Designing a Minibinder Against a Largely Nonpolar Surface with Scattered Polar Groups

The target is an ABM domain-containing protein from Mariluticola halotolerans, and the site on it poses a mixed chemical problem. Much of the surface is nonpolar: V81, F88, A89, P91, A95 and M97 on helices, V29, I108 and I110 on strands, and a loop running from V102 to P106. Set among these are the polar side chains of N85 and Q94, the positive charge of K98, and stretches of backbone that can hydrogen bond. A binder must cover the greasy parts without leaving the polar ones badly matched. The structures and the outcomes below are all computed; no laboratory measurement of affinity supports any of them.

Target sequence: MMSNLRAAVATLFFALPSTGFAQDGTILVIASHPVIDYEQWRTVYDGFADEQRAGGVLEEEVLRDIENPNMVYVLHRFTDVAAANAYFASPVLQAGMKDAGVAGPPTIAIVRSAD

The binder is a 72-residue minibinder that meets the site with two helices. Helix 2 supplies D24, S25, F27, L28, Q29, I31, Q32, Y33, W35, W36 and I39, which face the strands, the loop and part of the helical surface. Helix 3 supplies F52, M56, L59, L63 and I67, which lie along the target's helices. This design was the first "best design so far", and each trial was compared with whichever design held that place at the time.

Starting design: PQEIIDKLEEMFNETLENIDELSDSEFLQIIQYMWWPMIEYSDENDVSDEEFEELMEILSSLLERLIEKYNQ

In silico complex, binder last:
């Protein structure tokens, strides 16, 4: 019952392939920021795995700049911008970032699949 | 602790003044940026867990109000 109405609505849209459309309607938050020490930051970041799942993070990936390995790019996928705003405003996240060793504020891009 | 509270309220007021002109990316960047002074203050002052929780409650209240306004 819980998801049947949403699945039925997705199916009713003119036999459009519904495979991945709800997934493709998601947004990706790309945050880049320097860290003081990657291993320290990554240890703290990995400790948020449960908070990410509970907070609505659908996918995540950590990337490192080839020329400056202490510049990280963190990818987070959310259902929509409101979900992203709620996650990043979370007090649990803020409490945990105290020890992470971020060396500057993030630069943010919010993007969606071109397909 | 009043200095950091005053800074957070200053950032809140500036965001509120401009809120109708912010893109989604700009708003999300502000949300993530507002906790930054609190982290710097905590690092510089050996803030106790109790004091940090008090600051976190203040910040969370300000962010919740910004999100409500942004979504109207």
């Amino acid at each position: 019952m819980m998801s049947n109405l949403r699945a039925a609505v997705a199916t009713l849209f003119f036999a459009l392939p519904s495979t991945g459309f709800a997934q493709d309607g998601t947004i990706l938050v790309i945050a880049s920021h320097p860290v003081i020490d990657y291993e320290q930051w990554r240890t703290v970041y990995d400790g948020f795995a449960d908070e990410q799942r509970a907070g609505g993070v659908l996918e995540e990936e950590v990337l490192r700049d080839i020329e400056n390995p202490n510049m990280v790019y963190v990818l987070h996928r959310f259902t929509d911008v409101a979900a992203a705003n709620a996650y990043f405003a979370s007090p649990v996240l803020q409490a945990g970032m105290k020890d992470a060793g971020v060396a500057g504020p993030p630069t943010i891009a919010i993007v969606r699949s071109a397909d | 602790p009043q200095e950091i509270i005053d800074k957070l309220e200053e950032m809140f007021n500036e965001t509120l003044e401009n809120i109708d002109e912010l893109s989604d990316s700009e708003f999300l960047q502000i949300i993530q940026y507002m906790w930054w002074p609190m982290i710097e203050y905590s690092d510089e002052n050996d803030v106790s867990d109790e004091e940090f929780e008090e600051l976190m409650e203040i910040l969370s209240s300000l962010l919740e109000r910004l999100i409500e306004k942004y979504n109207q």

Trial 1 made the mutation Q32->M on helix 2. The predicted affinity improved on the best design so far, so the mutation was carried forward. Q32 had rested against the target's F88, P106 and I108, and M32 touched the same three residues. A likely reason for the gain is that a nonpolar side chain suits these nonpolar neighbors better than an amide does. Nearby, the binder's Q29 gained a hydrogen bond to the backbone of I108, while S25 lost one to the backbone of I110.

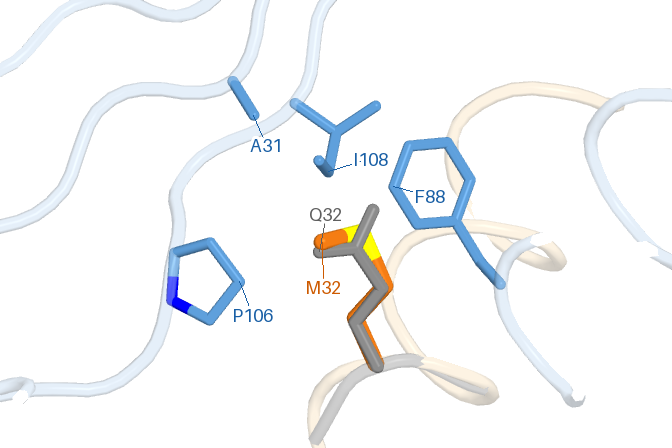
Close-up of Q32->M, with the old side chain in gray, the new one in orange and target residues A31, F88, P106 and I108 in blue. Only one of the repeated predictions is pictured each time, with dashes for its possible hydrogen bonds; the text follows the consensus of the predictions, so the two can differ.

Trial 2 made the mutation L63->Q on helix 3. The variant was a keeper, predicted to bind the target better, and it became the best design so far. L63 had touched only A89 of the target. Q63 kept that contact and added a hydrogen bond to Q94, a polar partner that leucine could not satisfy, which probably helped. The binder's W35 also gained a hydrogen bond to the backbone of Q94, and S25 regained its bond to the backbone of I110.

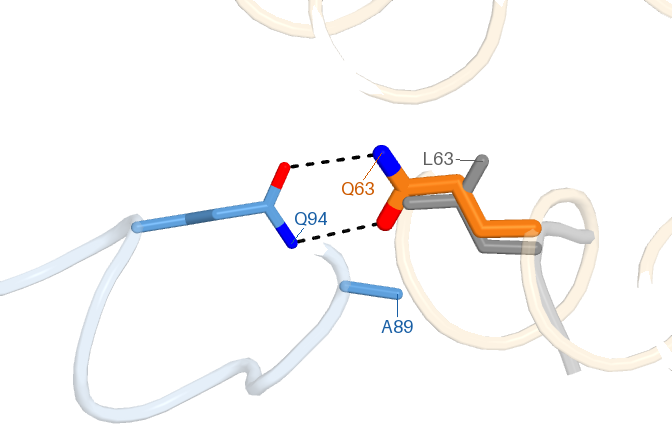
Close-up of L63->Q with target residues A89 and Q94.

Trial 3 made the mutation M56->Q on helix 3. Applied to the best design so far, it strongly disfavored binding in the prediction, and it was dropped. M56 had lain against P91, Q94 and A95 of the target; Q56 kept only weak contact with P91 and A95. The polar amide is probably a poor replacement for methionine's nonpolar bulk here. The binder's W35 also lost its hydrogen bond to the backbone of Q94, and F52 lost its contact with A95.

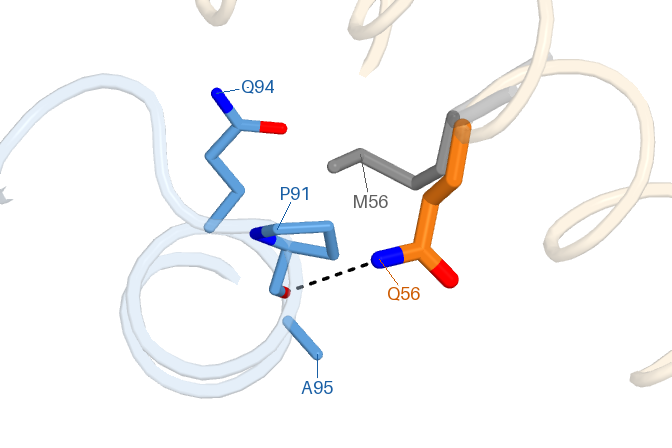
Close-up of M56->Q with target residues P91, Q94 and A95.

Trial 4 made two mutations on helix 2, S25->T/P37->A. Together they were predicted to leave the binder's hold on the target tighter than in the best design so far, and both were carried forward. S25 had touched I110 and hydrogen bonded to its backbone; T25 gave up that bond but touched both I108 and I110. Position 37 had no steady contact with the target before or after. Threonine's extra methyl may suit the two isoleucines, and alanine generally fits a helix better than proline, but the trial cannot say which change mattered.

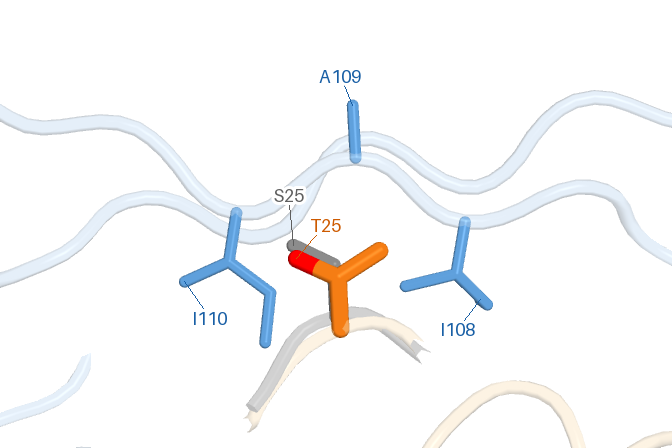
Close-up of S25->T with target residues I108, A109 and I110.

Trial 5 made the mutation F52->S on helix 3. The variant's affinity was estimated to be close to that of the best design so far, which stayed in place. F52 had touched A95 and K98 of the target, whereas the small S52 kept only a slight contact with K98. The binder's M56 picked up a contact with K98, which may have made up for part of the loss.

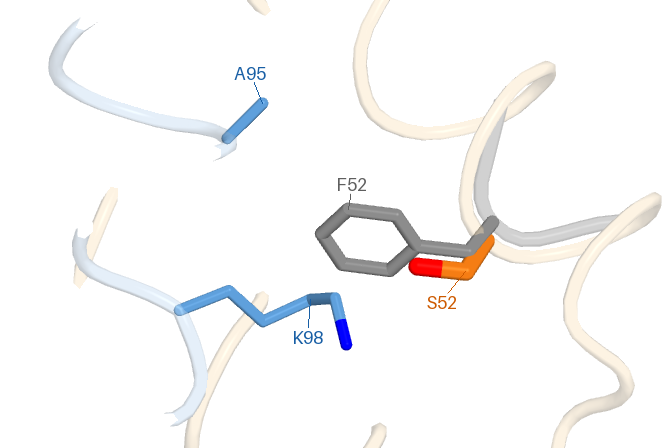
Close-up of F52->S with target residues A95 and K98.

Trial 6 made the mutations M38->V/I39->V on helix 2. Predicted affinity showed no real departure from the best design so far, and the pair was not kept. Position 38 had no steady contact with the target in either form, and V39 still touched K98 as I39 had. Elsewhere the binder's D43 formed a salt bridge with K98, but W36 lost V102 and M56 lost A95. These gains and losses may roughly have cancelled.

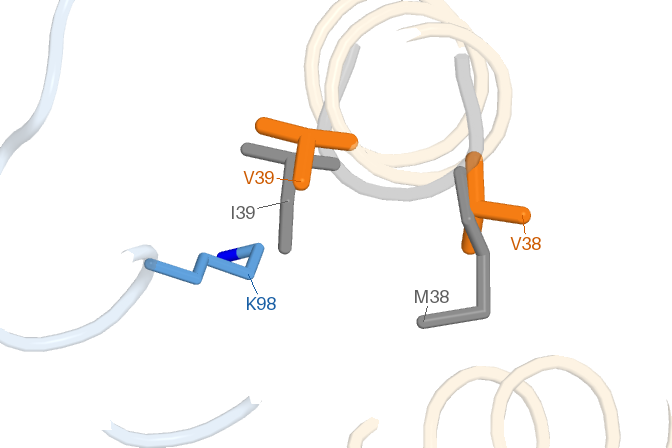
Close-up of I39->V and M38->V with target residue K98.

Trial 7 made the mutation F52->W on helix 3. The variant was predicted to bring no gain and no loss, so the best design so far was unchanged. F52 had touched A95 and K98; the larger W52 kept K98 but not A95. The binder's Q63 recovered a contact with A89. Extra aromatic surface seems to have bought little at this position.

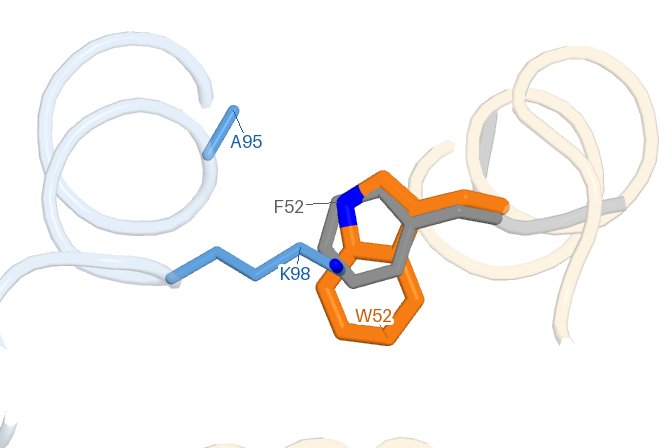
Close-up of F52->W with target residues A95 and K98.

Trial 8 made the mutation T25->I on helix 2. Applied to the best design so far, it was predicted to be neutral for binding, and it was not adopted. T25 had touched I108 and I110 of the target, while I25 touched only I110, and the binder's L28 also lost I110. The greater nonpolar bulk of isoleucine may have offset those lost contacts.

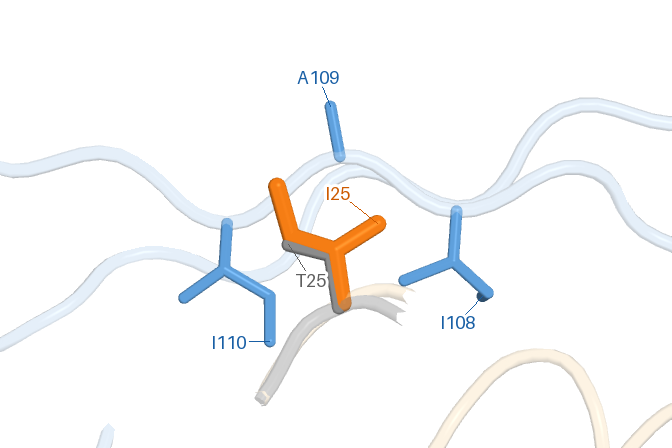
Close-up of T25->I with target residues I108, A109 and I110.

Trial 9 made the mutation W36->Y on helix 2. It was predicted to leave the binder's hold on the target much as it was, and the best design so far stood. W36 had covered the loop residues V102, A103, G104 and P105. Y36 covered the same four and added a hydrogen bond to the backbone of G104, while W35 lost its contact with P106. Either aromatic ring seems able to serve this loop.

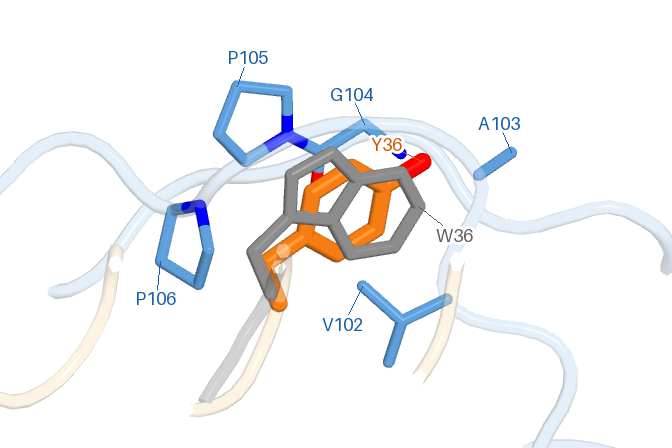
Close-up of W36->Y with target residues V102, A103, G104, P105 and P106.

Trial 10 made the mutations M56->Y/I67->K, both on helix 3. The variant's affinity was estimated to be far lower than that of the best design so far, and the pair was rejected. M56 had touched Q94 and A95 of the target; Y56 touched P91 and A95. I67 had lain against N85, while K67 made only a slight contact with A89. Losing a nonpolar side chain at 67 probably hurt, though the two mutations were not tested apart. Contacts also disappeared on helix 2, from F27 to N85 and from L28 to V29 and I110.

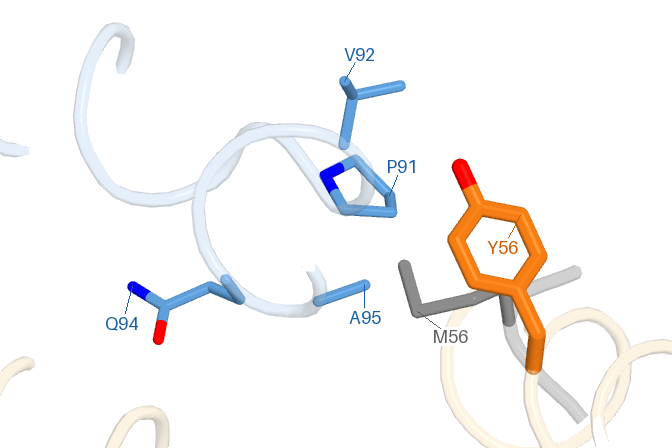
Close-up of M56->Y with target residues P91, V92, Q94 and A95.

Trial 11 made the mutations D24->L on helix 2 and F52->E on helix 3. Predicted affinity declined sharply from the best design so far, which was retained. L24 kept D24's contact with V81 and added I110. E52 lost A95 but formed a salt bridge with K98, as opposite charges allow. These local gains did not rescue the design. T25 and Q29 both lost contact with I108, and L28 lost V29, so a weaker hold on the strands may be part of the cause.

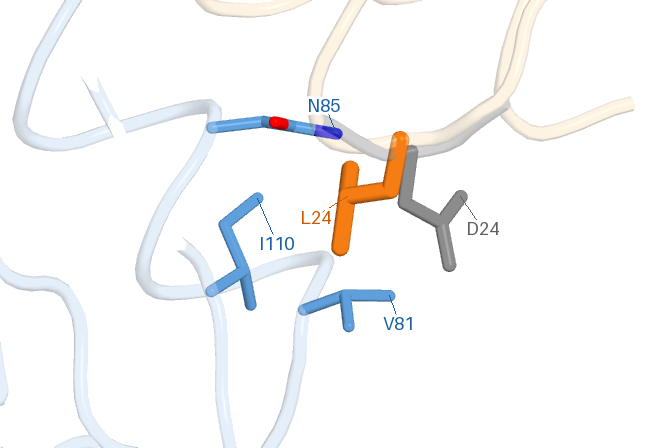
Close-up of D24->L with target residues V81, N85 and I110.

Trial 12 made the mutations L28->M on helix 2 and M56->L on helix 3. The variant was predicted to bind about as well as the best design so far, with no gain to carry forward. M28 kept L28's contacts with V29, F88, I108 and I110 and added A84. L56 kept A95 but exchanged Q94 for P91. Both swaps replaced one nonpolar side chain with another of similar size, which probably explains the small effect.

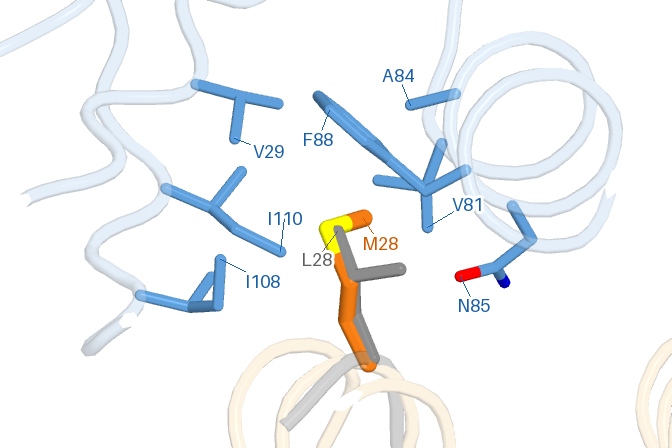
Close-up of L28->M with target residues V29, V81, A84, N85, F88, I108 and I110.

Trial 13 made the mutations L28->E on helix 2 and F52->Y on helix 3. Applied to the best design so far, the pair was predicted to disfavor binding, and it was set aside. L28 had touched V29, F88, I108 and I110; E28 kept only F88 and I108. Y52 kept K98 but lost A95. A charged side chain among such nonpolar residues is the likelier problem, though the pair was not separated.

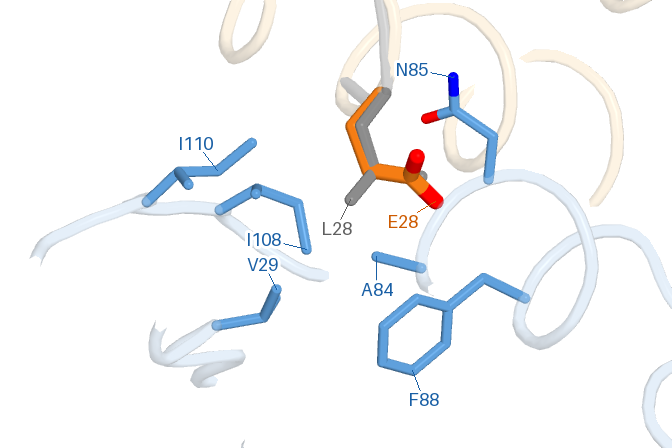
Close-up of L28->E with target residues V29, A84, N85, F88, I108 and I110.

Trial 14 made the mutation Q29->L on helix 2. It was predicted to leave the binder's hold no tighter and no looser, and the best design so far remained. Q29 had hydrogen bonded to the backbone of P106 and I108 while touching I108. L29 gave up both bonds but touched P106 and I108. Nonpolar contact may have paid for the lost hydrogen bonds.

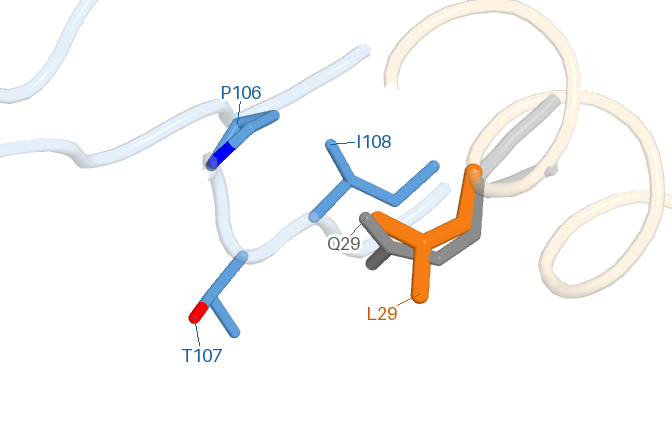
Close-up of Q29->L with target residues P106, T107 and I108.

Trial 15 made the mutation I67->A on helix 3. The variant's affinity was estimated to be far lower than that of the best design so far, and it was discarded. I67 had touched N85 of the target, and A67 had no steady contact at all. Alanine is probably too small to reach across here.

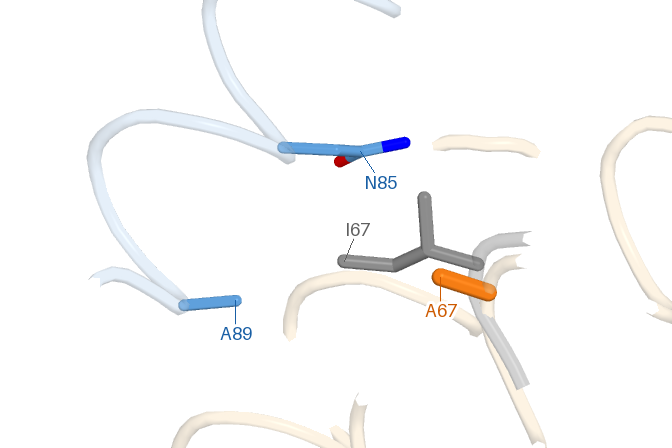
Close-up of I67->A with target residues N85 and A89.

Trial 16 made the mutations D24->W on helix 2 and L59->Y on helix 3. Predicted affinity fell far below that of the best design so far, and neither mutation was kept. W24 touched V81 and I110, where D24 had touched only V81. Y59 rested on Q94 and hydrogen bonded to it, where L59 had made only slight contact. The contacts at the two mutated positions therefore do not explain the result, although T25 lost I108, L28 lost V29 and I31 lost A89.

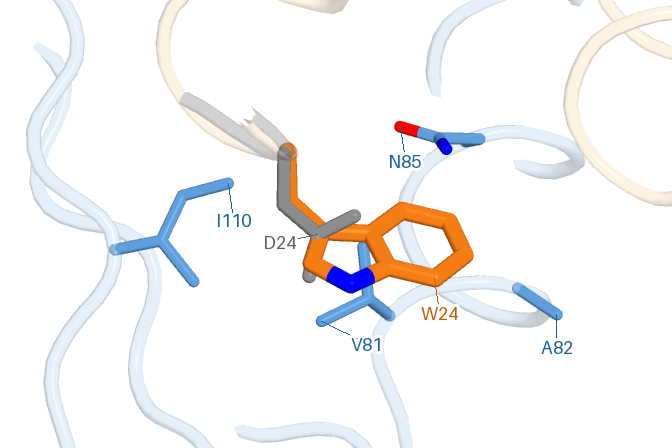
Close-up of D24->W with target residues V81, A82, N85 and I110.

Trial 17 made the mutation I67->L on helix 3. The variant was predicted to be level with the best design so far, which kept its place. I67 had touched N85, while L67 touched A89 instead, and T25 lost I108. Leucine matches isoleucine in size and polarity, which probably explains why so little changed.

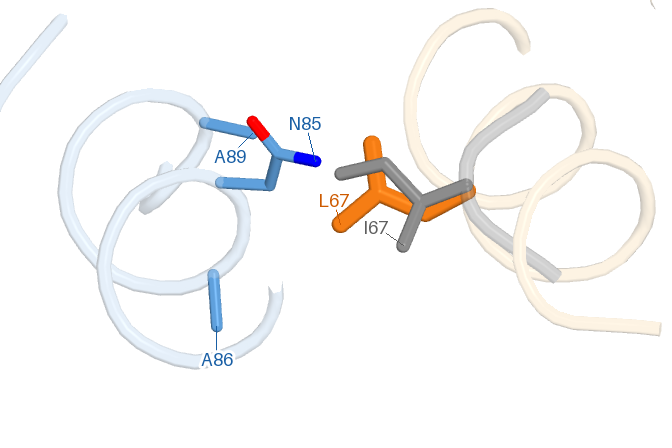
Close-up of I67->L with target residues N85, A86 and A89.

Trial 18 made the mutations F27->Y on helix 2 and L59->E on helix 3. Applied to the best design so far, the pair was predicted to weaken binding, and it was not carried forward. Y27 kept F27's contact with N85, and E59, like L59, made only slight contact with Q94. The contacts do not explain the decline, and the trial cannot assign it to either mutation.

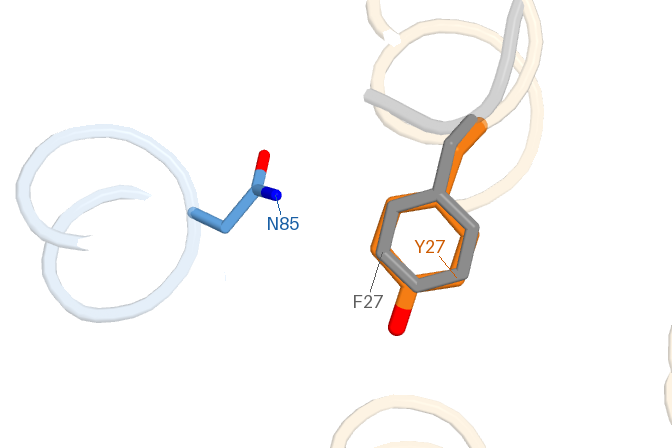
Close-up of F27->Y with target residue N85.

The overall best was therefore the design reached in trial 4, which carries Q32->M, L63->Q, S25->T and P37->A. It is predicted to bind far better than the starting design.

Final design: PQEIIDKLEEMFNETLENIDELSDTEFLQIIMYMWWAMIEYSDENDVSDEEFEELMEILSSLQERLIEKYNQ

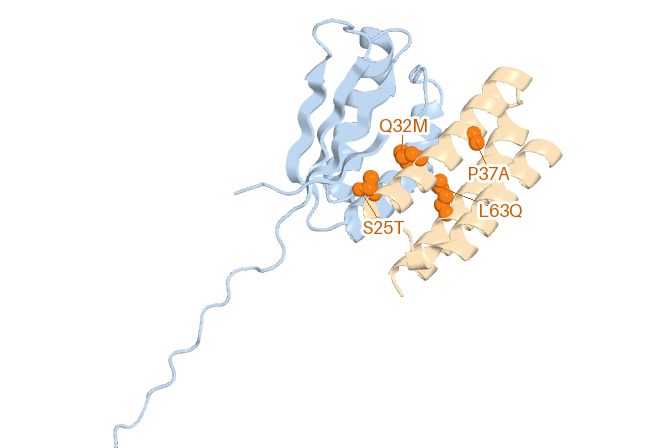
The whole final complex, with the target in pale blue, the binder in pale orange and the side chains that differ from the start as orange spheres.

What the predictions favor for this target is a nonpolar core with a few well-placed polar contacts. On helix 2, position 32 favors methionine over glutamine against F88, P106 and I108. Position 28, facing V29, F88, I108 and I110, appears to need a nonpolar side chain: methionine was tolerated and glutamate came with a loss, though each was tested beside another mutation. Position 25 accepts threonine or isoleucine near the strands, position 29 accepts glutamine or leucine, and position 36 accepts either tryptophan or tyrosine over the loop.

On helix 3, position 67 wants a side chain the size of isoleucine or leucine. Alanine there was strongly unfavorable on its own, and lysine was part of a pair that failed badly. Position 56 favors methionine and seems to tolerate leucine, while glutamine was strongly unfavorable. Yet glutamine was favored at position 63, where it can hydrogen bond to Q94, so polarity has to be judged one position at a time. Position 52 is forgiving, since serine and tryptophan each changed little.

Some cautions remain open. Replacing D24 with a large nonpolar residue came with a large predicted loss both times, so keeping the aspartate is prudent, but a second mutation was present in each case. The changes at 27 and 59 were likewise never separated from a partner. A salt bridge to K98 appeared in two trials without a predicted gain, so a new contact is no guarantee of tighter binding.